Substitutions in a minibinder against a Listeria integrase domain protein

The target is the N-terminal phage integrase SAM-like domain-containing protein of Listeria monocytogenes.

Target sequence: MLTDSNRLFSKLAEKWLEQYKNTVRKSTYVAQCLALNKHILPLFGRLKISKITISYCQKQVNDWNSYCKKFSNLIGLTSSIFKYALSIRLFRSNPMYSVIRPKRKKENRREKM

Starting binder: SSIFEFGVDVIEAMKSTRDPEMKRLLMEGRREGLEDYRERLLARGVSEEEFRRILRRMLRRLRERAGDYEEALRFLDELEQ

The two are predicted to dock like this:
Amino acid sequence: MLTDSNRLFSKLAEKWLEQYKNTVRKSTYVAQCLALNKHILPLFGRLKISKITISYCQKQVNDWNSYCKKFSNLIGLTSSIFKYALSIRLFRSNPMYSVIRPKRKKENRREKM
Amino acid sequence: SSIFEFGVDVIEAMKSTRDPEMKRLLMEGRREGLEDYRERLLARGVSEEEFRRILRRMLRRLRERAGDYEEALRFLDELEQ
């Protein structure tokens, strides 16, 4: 694979979404696209994937926890994009695996779209 | 609720995208999510009549968020049917 480790996170997210679209129902795909655009791309999209550190990821996870009940979904979605980058050899480790996950405060996640 | 918030996010995305294919996908994803929600409520013993009442209340709130955006208003009208 001849890929540039300086590729933007948003570009990788776009490529990952192309694959992801075909693996889930339309409702799930739309929900994840919306979450990505609303909460993740503003923080990660313009960053080069090789420059995203564990410390940066931890900061964003802590921020998500302060305003978002569904922050675990954001962690998983972000991690999936790094996992994709690992699978095409753009990256050597997933920084989201090393973040400390805040403890969930509520159990109201049983309502689903 | 999360079903309402998903609806708001869809409307806001429809307002901001110029790509007709993306708008169609947003609407299809919303329809599917709403049908899944209906099925869950019915399985838990909620009547069809009560579901329709919940839906009408949610759509009224969503129309407020749509404002005068005709494409979203037409979509919301379709969902009520």

All structures and outcomes here are a model's predictions, plausible but not checked by experiment.

Step 1. Ile3Met + Arg24Glu + Gly29Ala ranks worse than the starting design, which is kept. Binder positions 3 and 24 make no lasting target contact before or after. Gly29, in binder helix 2, just grazes target Lys26, Ser27 and Val30. Alanine there rests against Lys26 and Val30, but binder Leu25 loses target Tyr29. The added methyl may hold the helices apart, though its effect is not isolated.

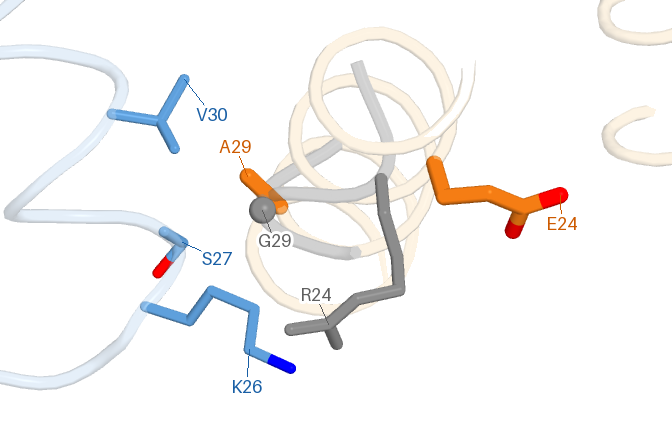
Gly29Ala and Arg24Glu with target Lys26, Ser27 and Val30, showing old side chains in gray, new ones in orange and target residues in blue. The close-ups each come from a single predicted structure, whose polar contacts are dashed; the discussion ignores those that don't recur across predictions.

Step 2. Glu70Pro leaves computed binding about level and is not adopted. Position 70, in binder helix 4, stays off the target with either side chain. Binder Met58 picks up a contact with target Met113, to no evident benefit.

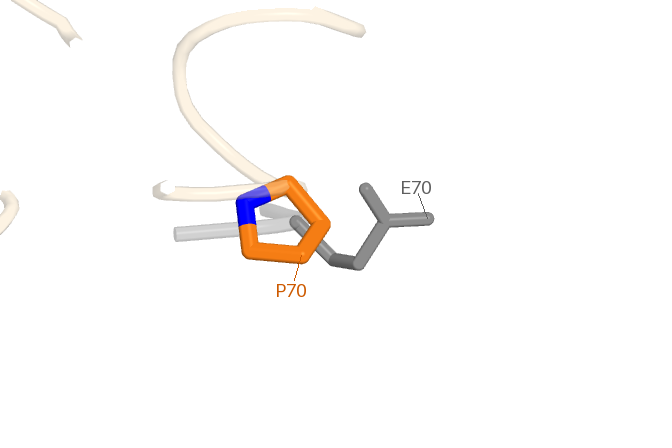
Glu70Pro, with no target residue near enough to draw.

Step 3. Gly7Pro brings a large predicted loss. Gly7, in binder helix 1, has no regular partner on the target, yet the variant cannot be placed reliably. Proline lacks the backbone NH that a helix uses for hydrogen bonding, so it probably distorts the segment that presents neighboring Phe6 to the target.

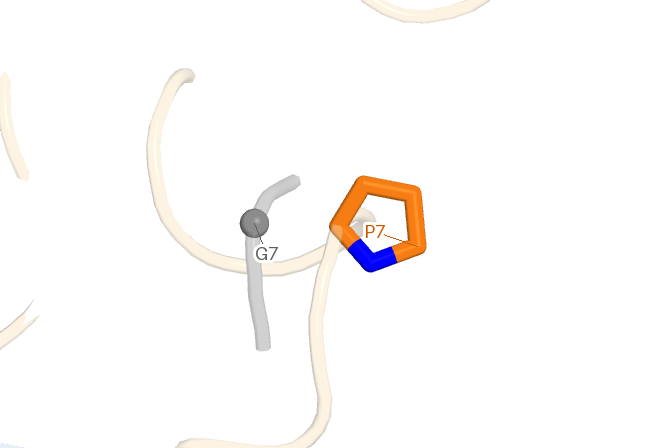
Gly7Pro laid onto the earlier design's pose, with no target residue in drawing range.

Step 4. With Phe6Leu + Glu28Thr + Arg44Pro, computed binding goes down sharply. Binder Phe6 had covered a hydrophobic patch of target Val30, Ala31 and Leu34, and binder Glu28 had formed a salt bridge with target Lys26, while Arg44 lay outside the interface. No dependable binding mode remains. A smaller hydrophobic group, a missing charge and a proline in helix 2 could each contribute.

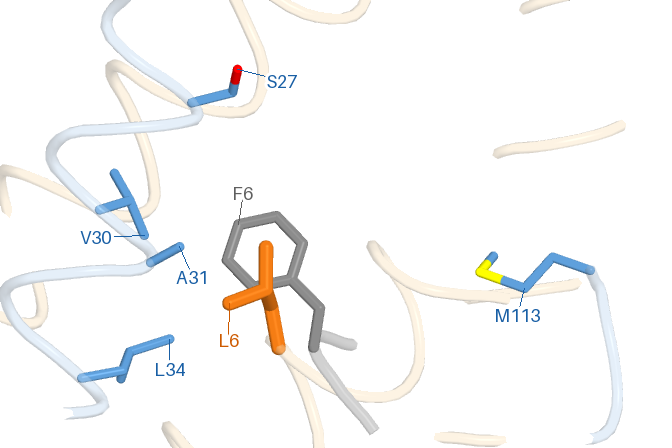
Phe6Leu with target Ser27, Val30, Ala31, Leu34 and Met113.

Step 5. Ile3Arg alone ranks far worse. Ile3, near the start of binder helix 1, holds no consistent target contact, and with arginine the binder's placement becomes uncertain. The contacts do not explain this loss.

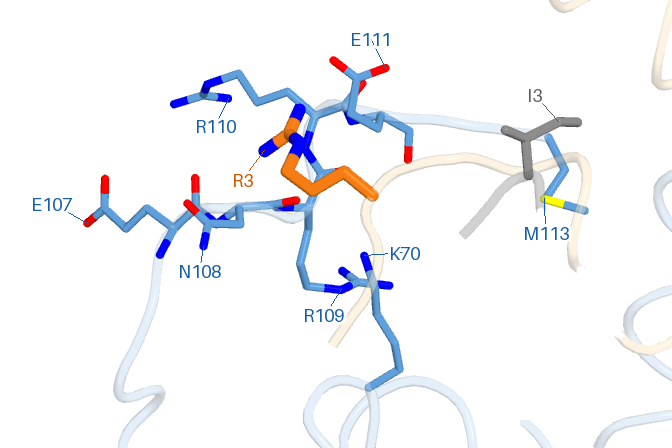
Ile3Arg laid onto the earlier pose, with target Lys70, Glu107 through Glu111, and Met113.

Step 6. Ser2Gly + Phe6Leu + Glu32Asp gives a large predicted loss, with no trustworthy bound arrangement. Binder Ser2 was not engaged, but Glu32 in helix 2 lay against target Arg25 and Ser27, formed a salt bridge with Arg25, and hydrogen bonded to Ser27 and to the backbone of Lys26 and Ser27. Aspartate keeps the charge but may be too short for that network. Losing the Phe6 ring could also be responsible.

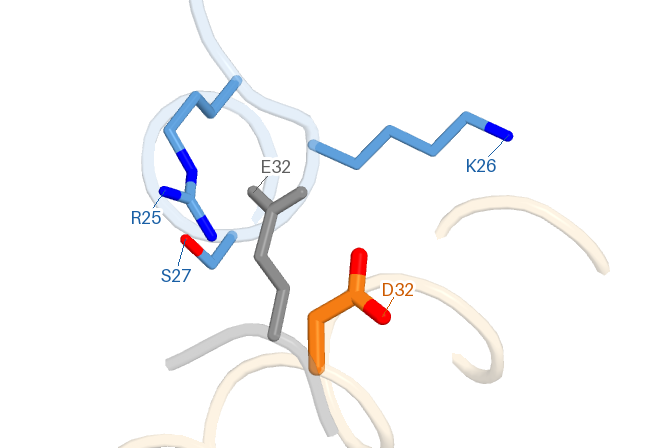
Glu32Asp with target Arg25, Lys26 and Ser27.

Step 7. Computed binding falls steeply with Glu32Tyr, and the binder no longer settles convincingly on the target. This substitution isolates position 32. A bulky, neutral phenol presumably cannot replace a carboxylate that both pairs with target Arg25 and accepts hydrogen bonds from the backbone at the start of a target helix.

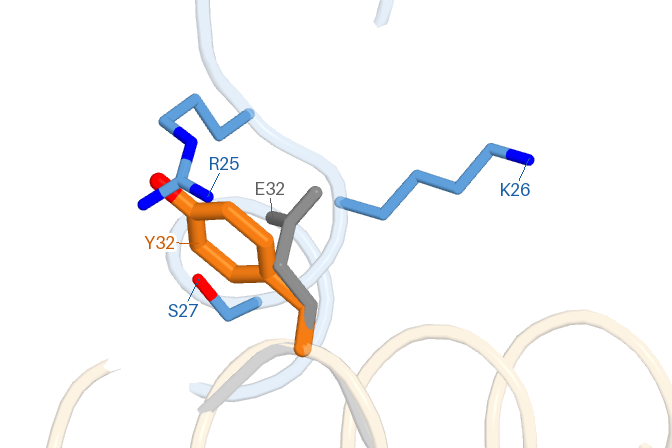
Glu32Tyr laid onto the earlier pose, beside target Arg25, Lys26 and Ser27.

Step 8. Glu28Asp + Gly33Arg + Arg44Gln ranks about the same, so the starting design remains the best design so far. All three sit in binder helix 2. Asp28 keeps the salt bridge to target Lys26 and also lies against it, Arg33 only brushes target Ser27 as glycine did, and position 44 stays out of contact. A shorter acid appears acceptable at position 28.

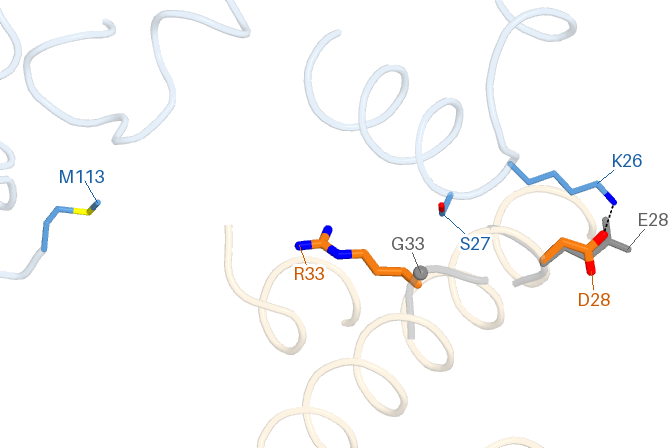
Glu28Asp and Gly33Arg with target Lys26, Ser27 and Met113.

Step 9. Phe6His + Glu28Asp + Asp36Ala ranks far worse. The smaller, more polar His6 keeps target Ala31 but gives up Val30 and Leu34. Ala36 cannot make the salt bridge that Asp36 had with target Arg25, and binder Leu25 loses target Tyr29. Asp28 still pairs with target Lys26 and was tolerated in step 8, so the other two substitutions are the likelier causes.

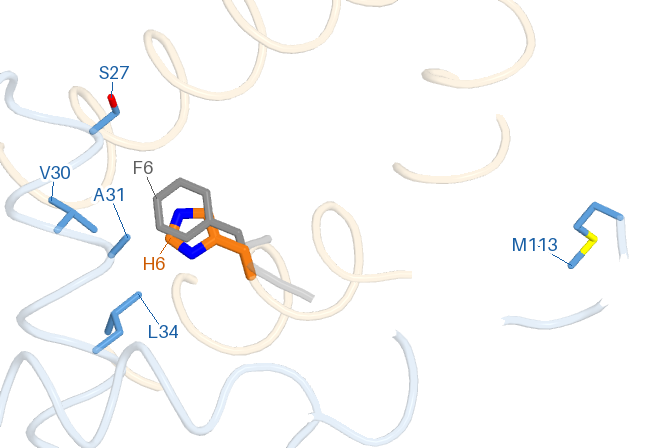
Phe6His with target Ser27, Val30, Ala31, Leu34 and Met113.

Step 10. Phe6Ala by itself produces a large predicted loss. Alanine no longer reaches target Val30, Ala31 or Leu34. Binder Asp9 also comes off target Leu34, and binder Leu25 off target Tyr29. New contacts from binder Met22 to target Cys33 and from Leu25 to target Lys21 do not compensate, suggesting that the phenyl ring anchors helix 1 on the hydrophobic patch.

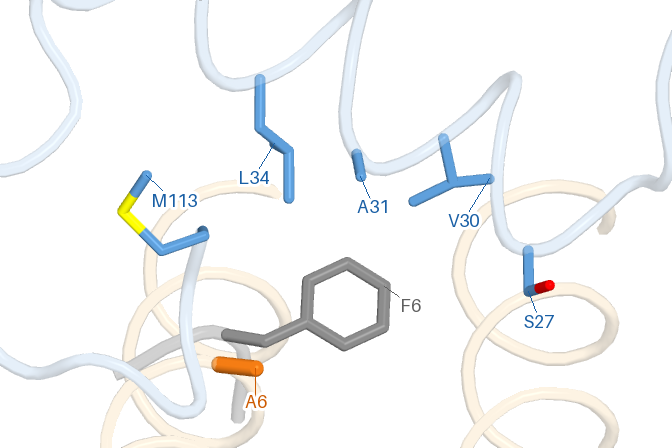
Phe6Ala with target Ser27, Val30, Ala31, Leu34 and Met113.

Step 11. Computed binding goes down with Ile3Met + Met27Lys + Gly29Ala. The binder shifts, bringing its Met3 and Phe4 against target Met113, its Glu5 against target Glu111 and its Glu32 against target Lys26. Binder position 27 remains unengaged. As in step 1, Ala29 meets target Lys26 and Val30 while binder Leu25 loses target Tyr29. Extra contacts need not mean a better fit.

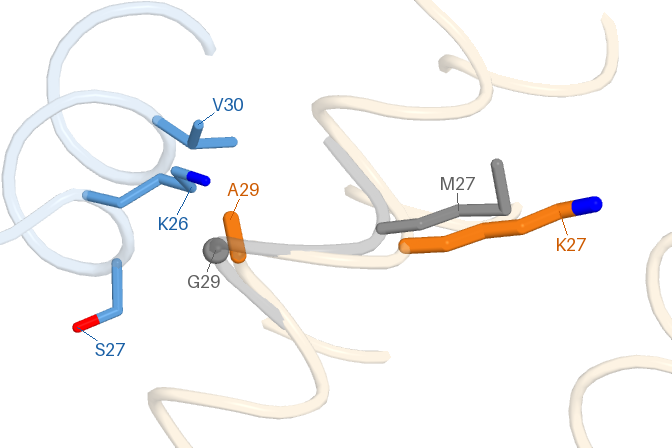
Gly29Ala and Met27Lys with target Lys26, Ser27 and Val30.

Step 12. Ile3Met + Gly29Ser + Glu32Asp ranks far worse and yields no reliable complex. Ile3 had no lasting contact to lose. The other substitutions add bulk where binder helix 2 skims the target and shorten the acid that engaged target Arg25, Lys26 and Ser27. Either or both could be to blame.

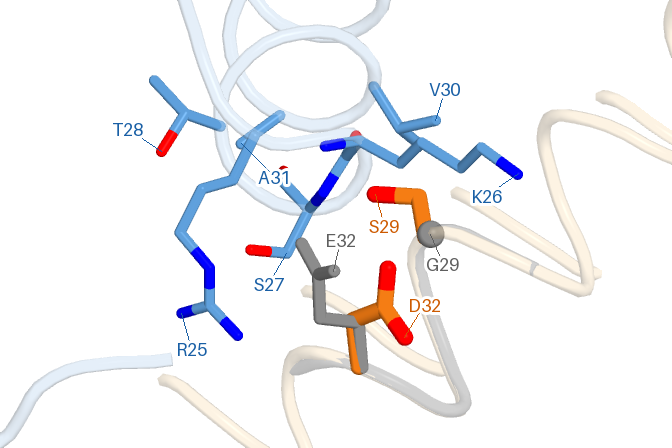
Glu32Asp and Gly29Ser laid onto the earlier pose, with target Arg25 through Thr28, Val30 and Ala31.

Step 13. Arg30Tyr gives a predicted gain and becomes part of the best design so far. Neither side chain at this position in binder helix 2 touches the target consistently, so the contacts offer no explanation. An effect on the binder's own packing or charge is possible.

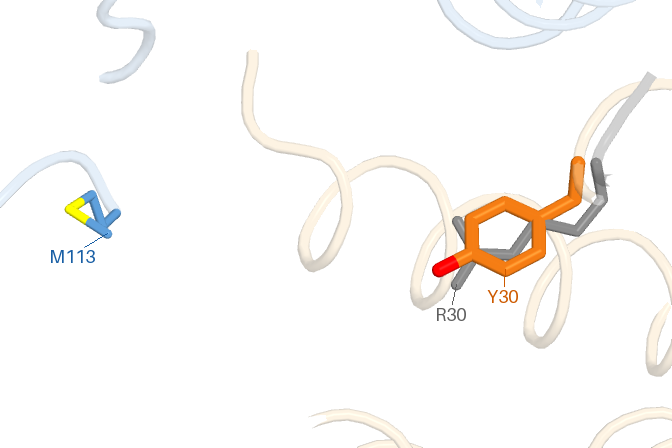
Arg30Tyr with target Met113.

Step 14. Gly29Ser, made on the Tyr30 design, sends computed binding far down. Where glycine lightly touched target Lys26, Ser27 and Val30, serine presses on Val30, and binder Leu25 loses target Tyr29. Together with the alanine variants, this single substitution suggests that the helices approach too closely here for even a small side chain.

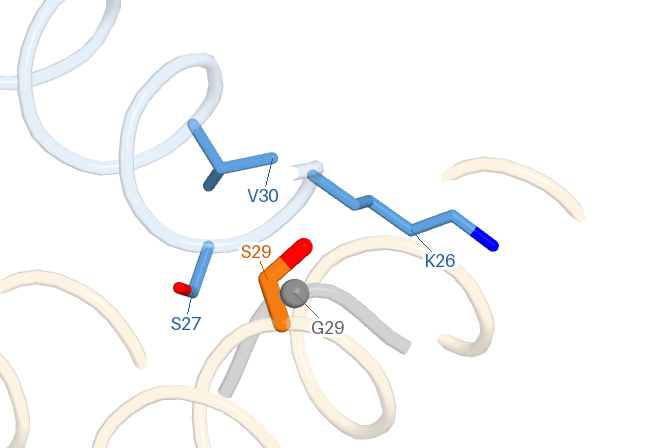
Gly29Ser with target Lys26, Ser27 and Val30.

Step 15. Ile3Arg, now on the Tyr30 design, leaves the ranking essentially unchanged and is not kept. Position 3 stays free of the target, while binder Leu25 loses target Val30. The same substitution was a large predicted loss in step 5, so its effect seems to depend on the surrounding sequence.

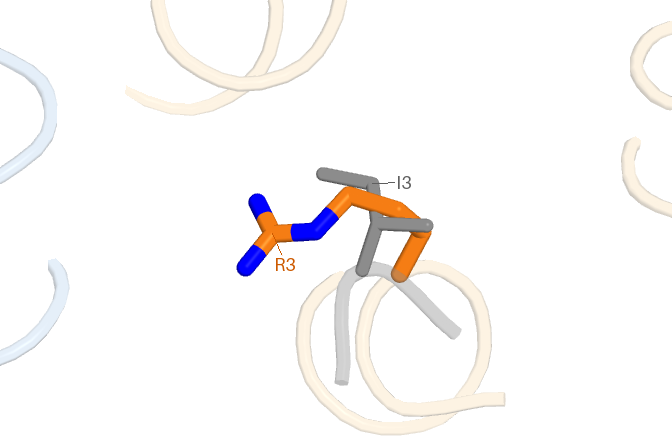
Ile3Arg, with no target residue close enough to show.

Step 16. Ile3Arg + Met22Trp + Glu70Pro ranks better, and all three are carried forward with Tyr30. Met22, in binder helix 2, had no stable target contact, whereas Trp22 lies against target Val30 and Cys33. Positions 3 and 70 remain off the interface, and their substitutions made little difference in steps 15 and 2. The broad indole covering more hydrophobic surface is a plausible explanation, but Met22Trp is not tested alone.

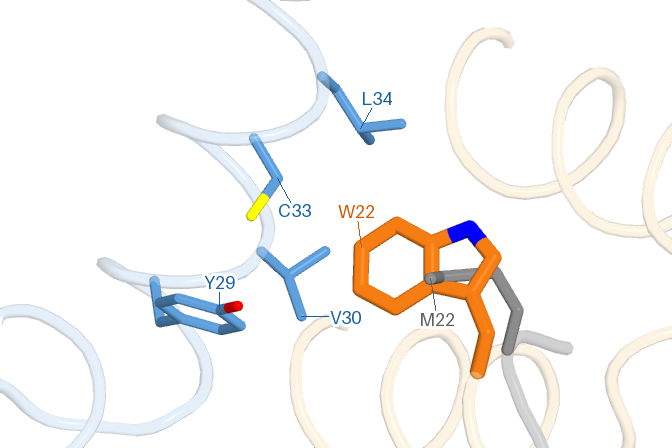
Met22Trp with target Tyr29, Val30, Cys33 and Leu34.

Step 17. Phe6Val + Glu32Thr + Gly33Asn is a large predicted loss and is discarded. Val6 retains only target Val30, Thr32 trades the glutamate's polar network for simple contact with target Lys26, and Asn33 leans on target Lys26, Ser27 and Val30 where glycine had grazed Ser27. The binder moves: its Asp9 loses the salt bridge to target Lys38, its Trp22 leaves target Val30 and Cys33 for Leu17, and its Val10 meets target Leu34. Binder Asp19 also ends up near the like-charged target Glu14. Weakening two apparent anchors probably lets the interface slip.

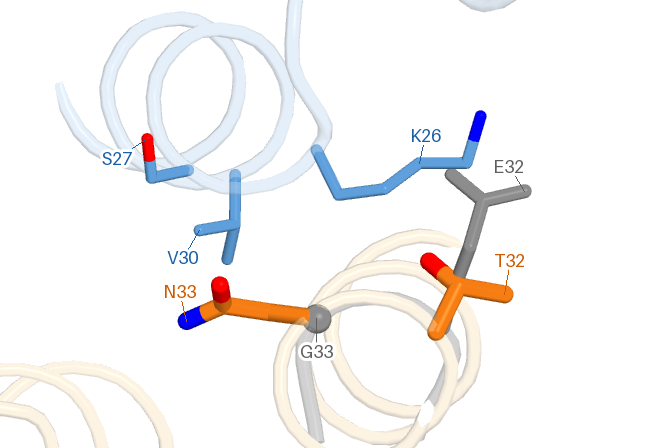
Glu32Thr and Gly33Asn with target Lys26, Ser27 and Val30, the old binder laid onto the new pose.

The best design overall comes from step 16 and carries Ile3Arg + Met22Trp + Arg30Tyr + Glu70Pro. It ranks far better than the start, and its interface is predicted with confidence.

Final binder: SSRFEFGVDVIEAMKSTRDPEWKRLLMEGYREGLEDYRERLLARGVSEEEFRRILRRMLRRLRERAGDYPEALRFLDELEQ

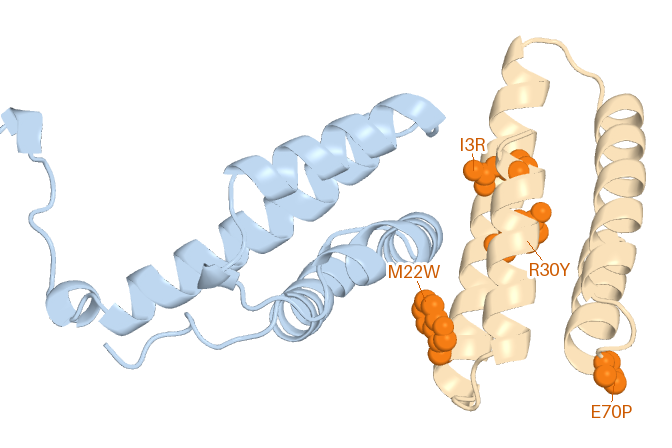
The final complex, with the target in pale blue, the binder in pale orange and side chains that differ from the start as orange spheres.

The predictions favor a binder that covers the target's hydrophobic helix face with large nonpolar side chains. Binder Phe6 on target Val30, Ala31 and Leu34 has the clearest support. Binder Trp22 extends the coverage to target Cys33, Leu26 meets target Leu34, and Leu25 lies along target Lys26 and Tyr29.

Around that patch, they favor acids facing the target's basic residues. Binder position 32 is best left as glutamate, which engages target Arg25, Ser27 and the nearby backbone together. Binder Asp9, Glu28 and Asp36 pair with target Lys38, Lys26 and Arg25 respectively, though none is tested alone, and aspartate also seems to serve at 28. Tyrosine is preferred over arginine at binder position 30, for reasons the contacts do not reveal.

For predicted binding, the things to avoid are shrinking Phe6, replacing Glu32, giving Gly29 a side chain and putting proline within the two helices that meet the target.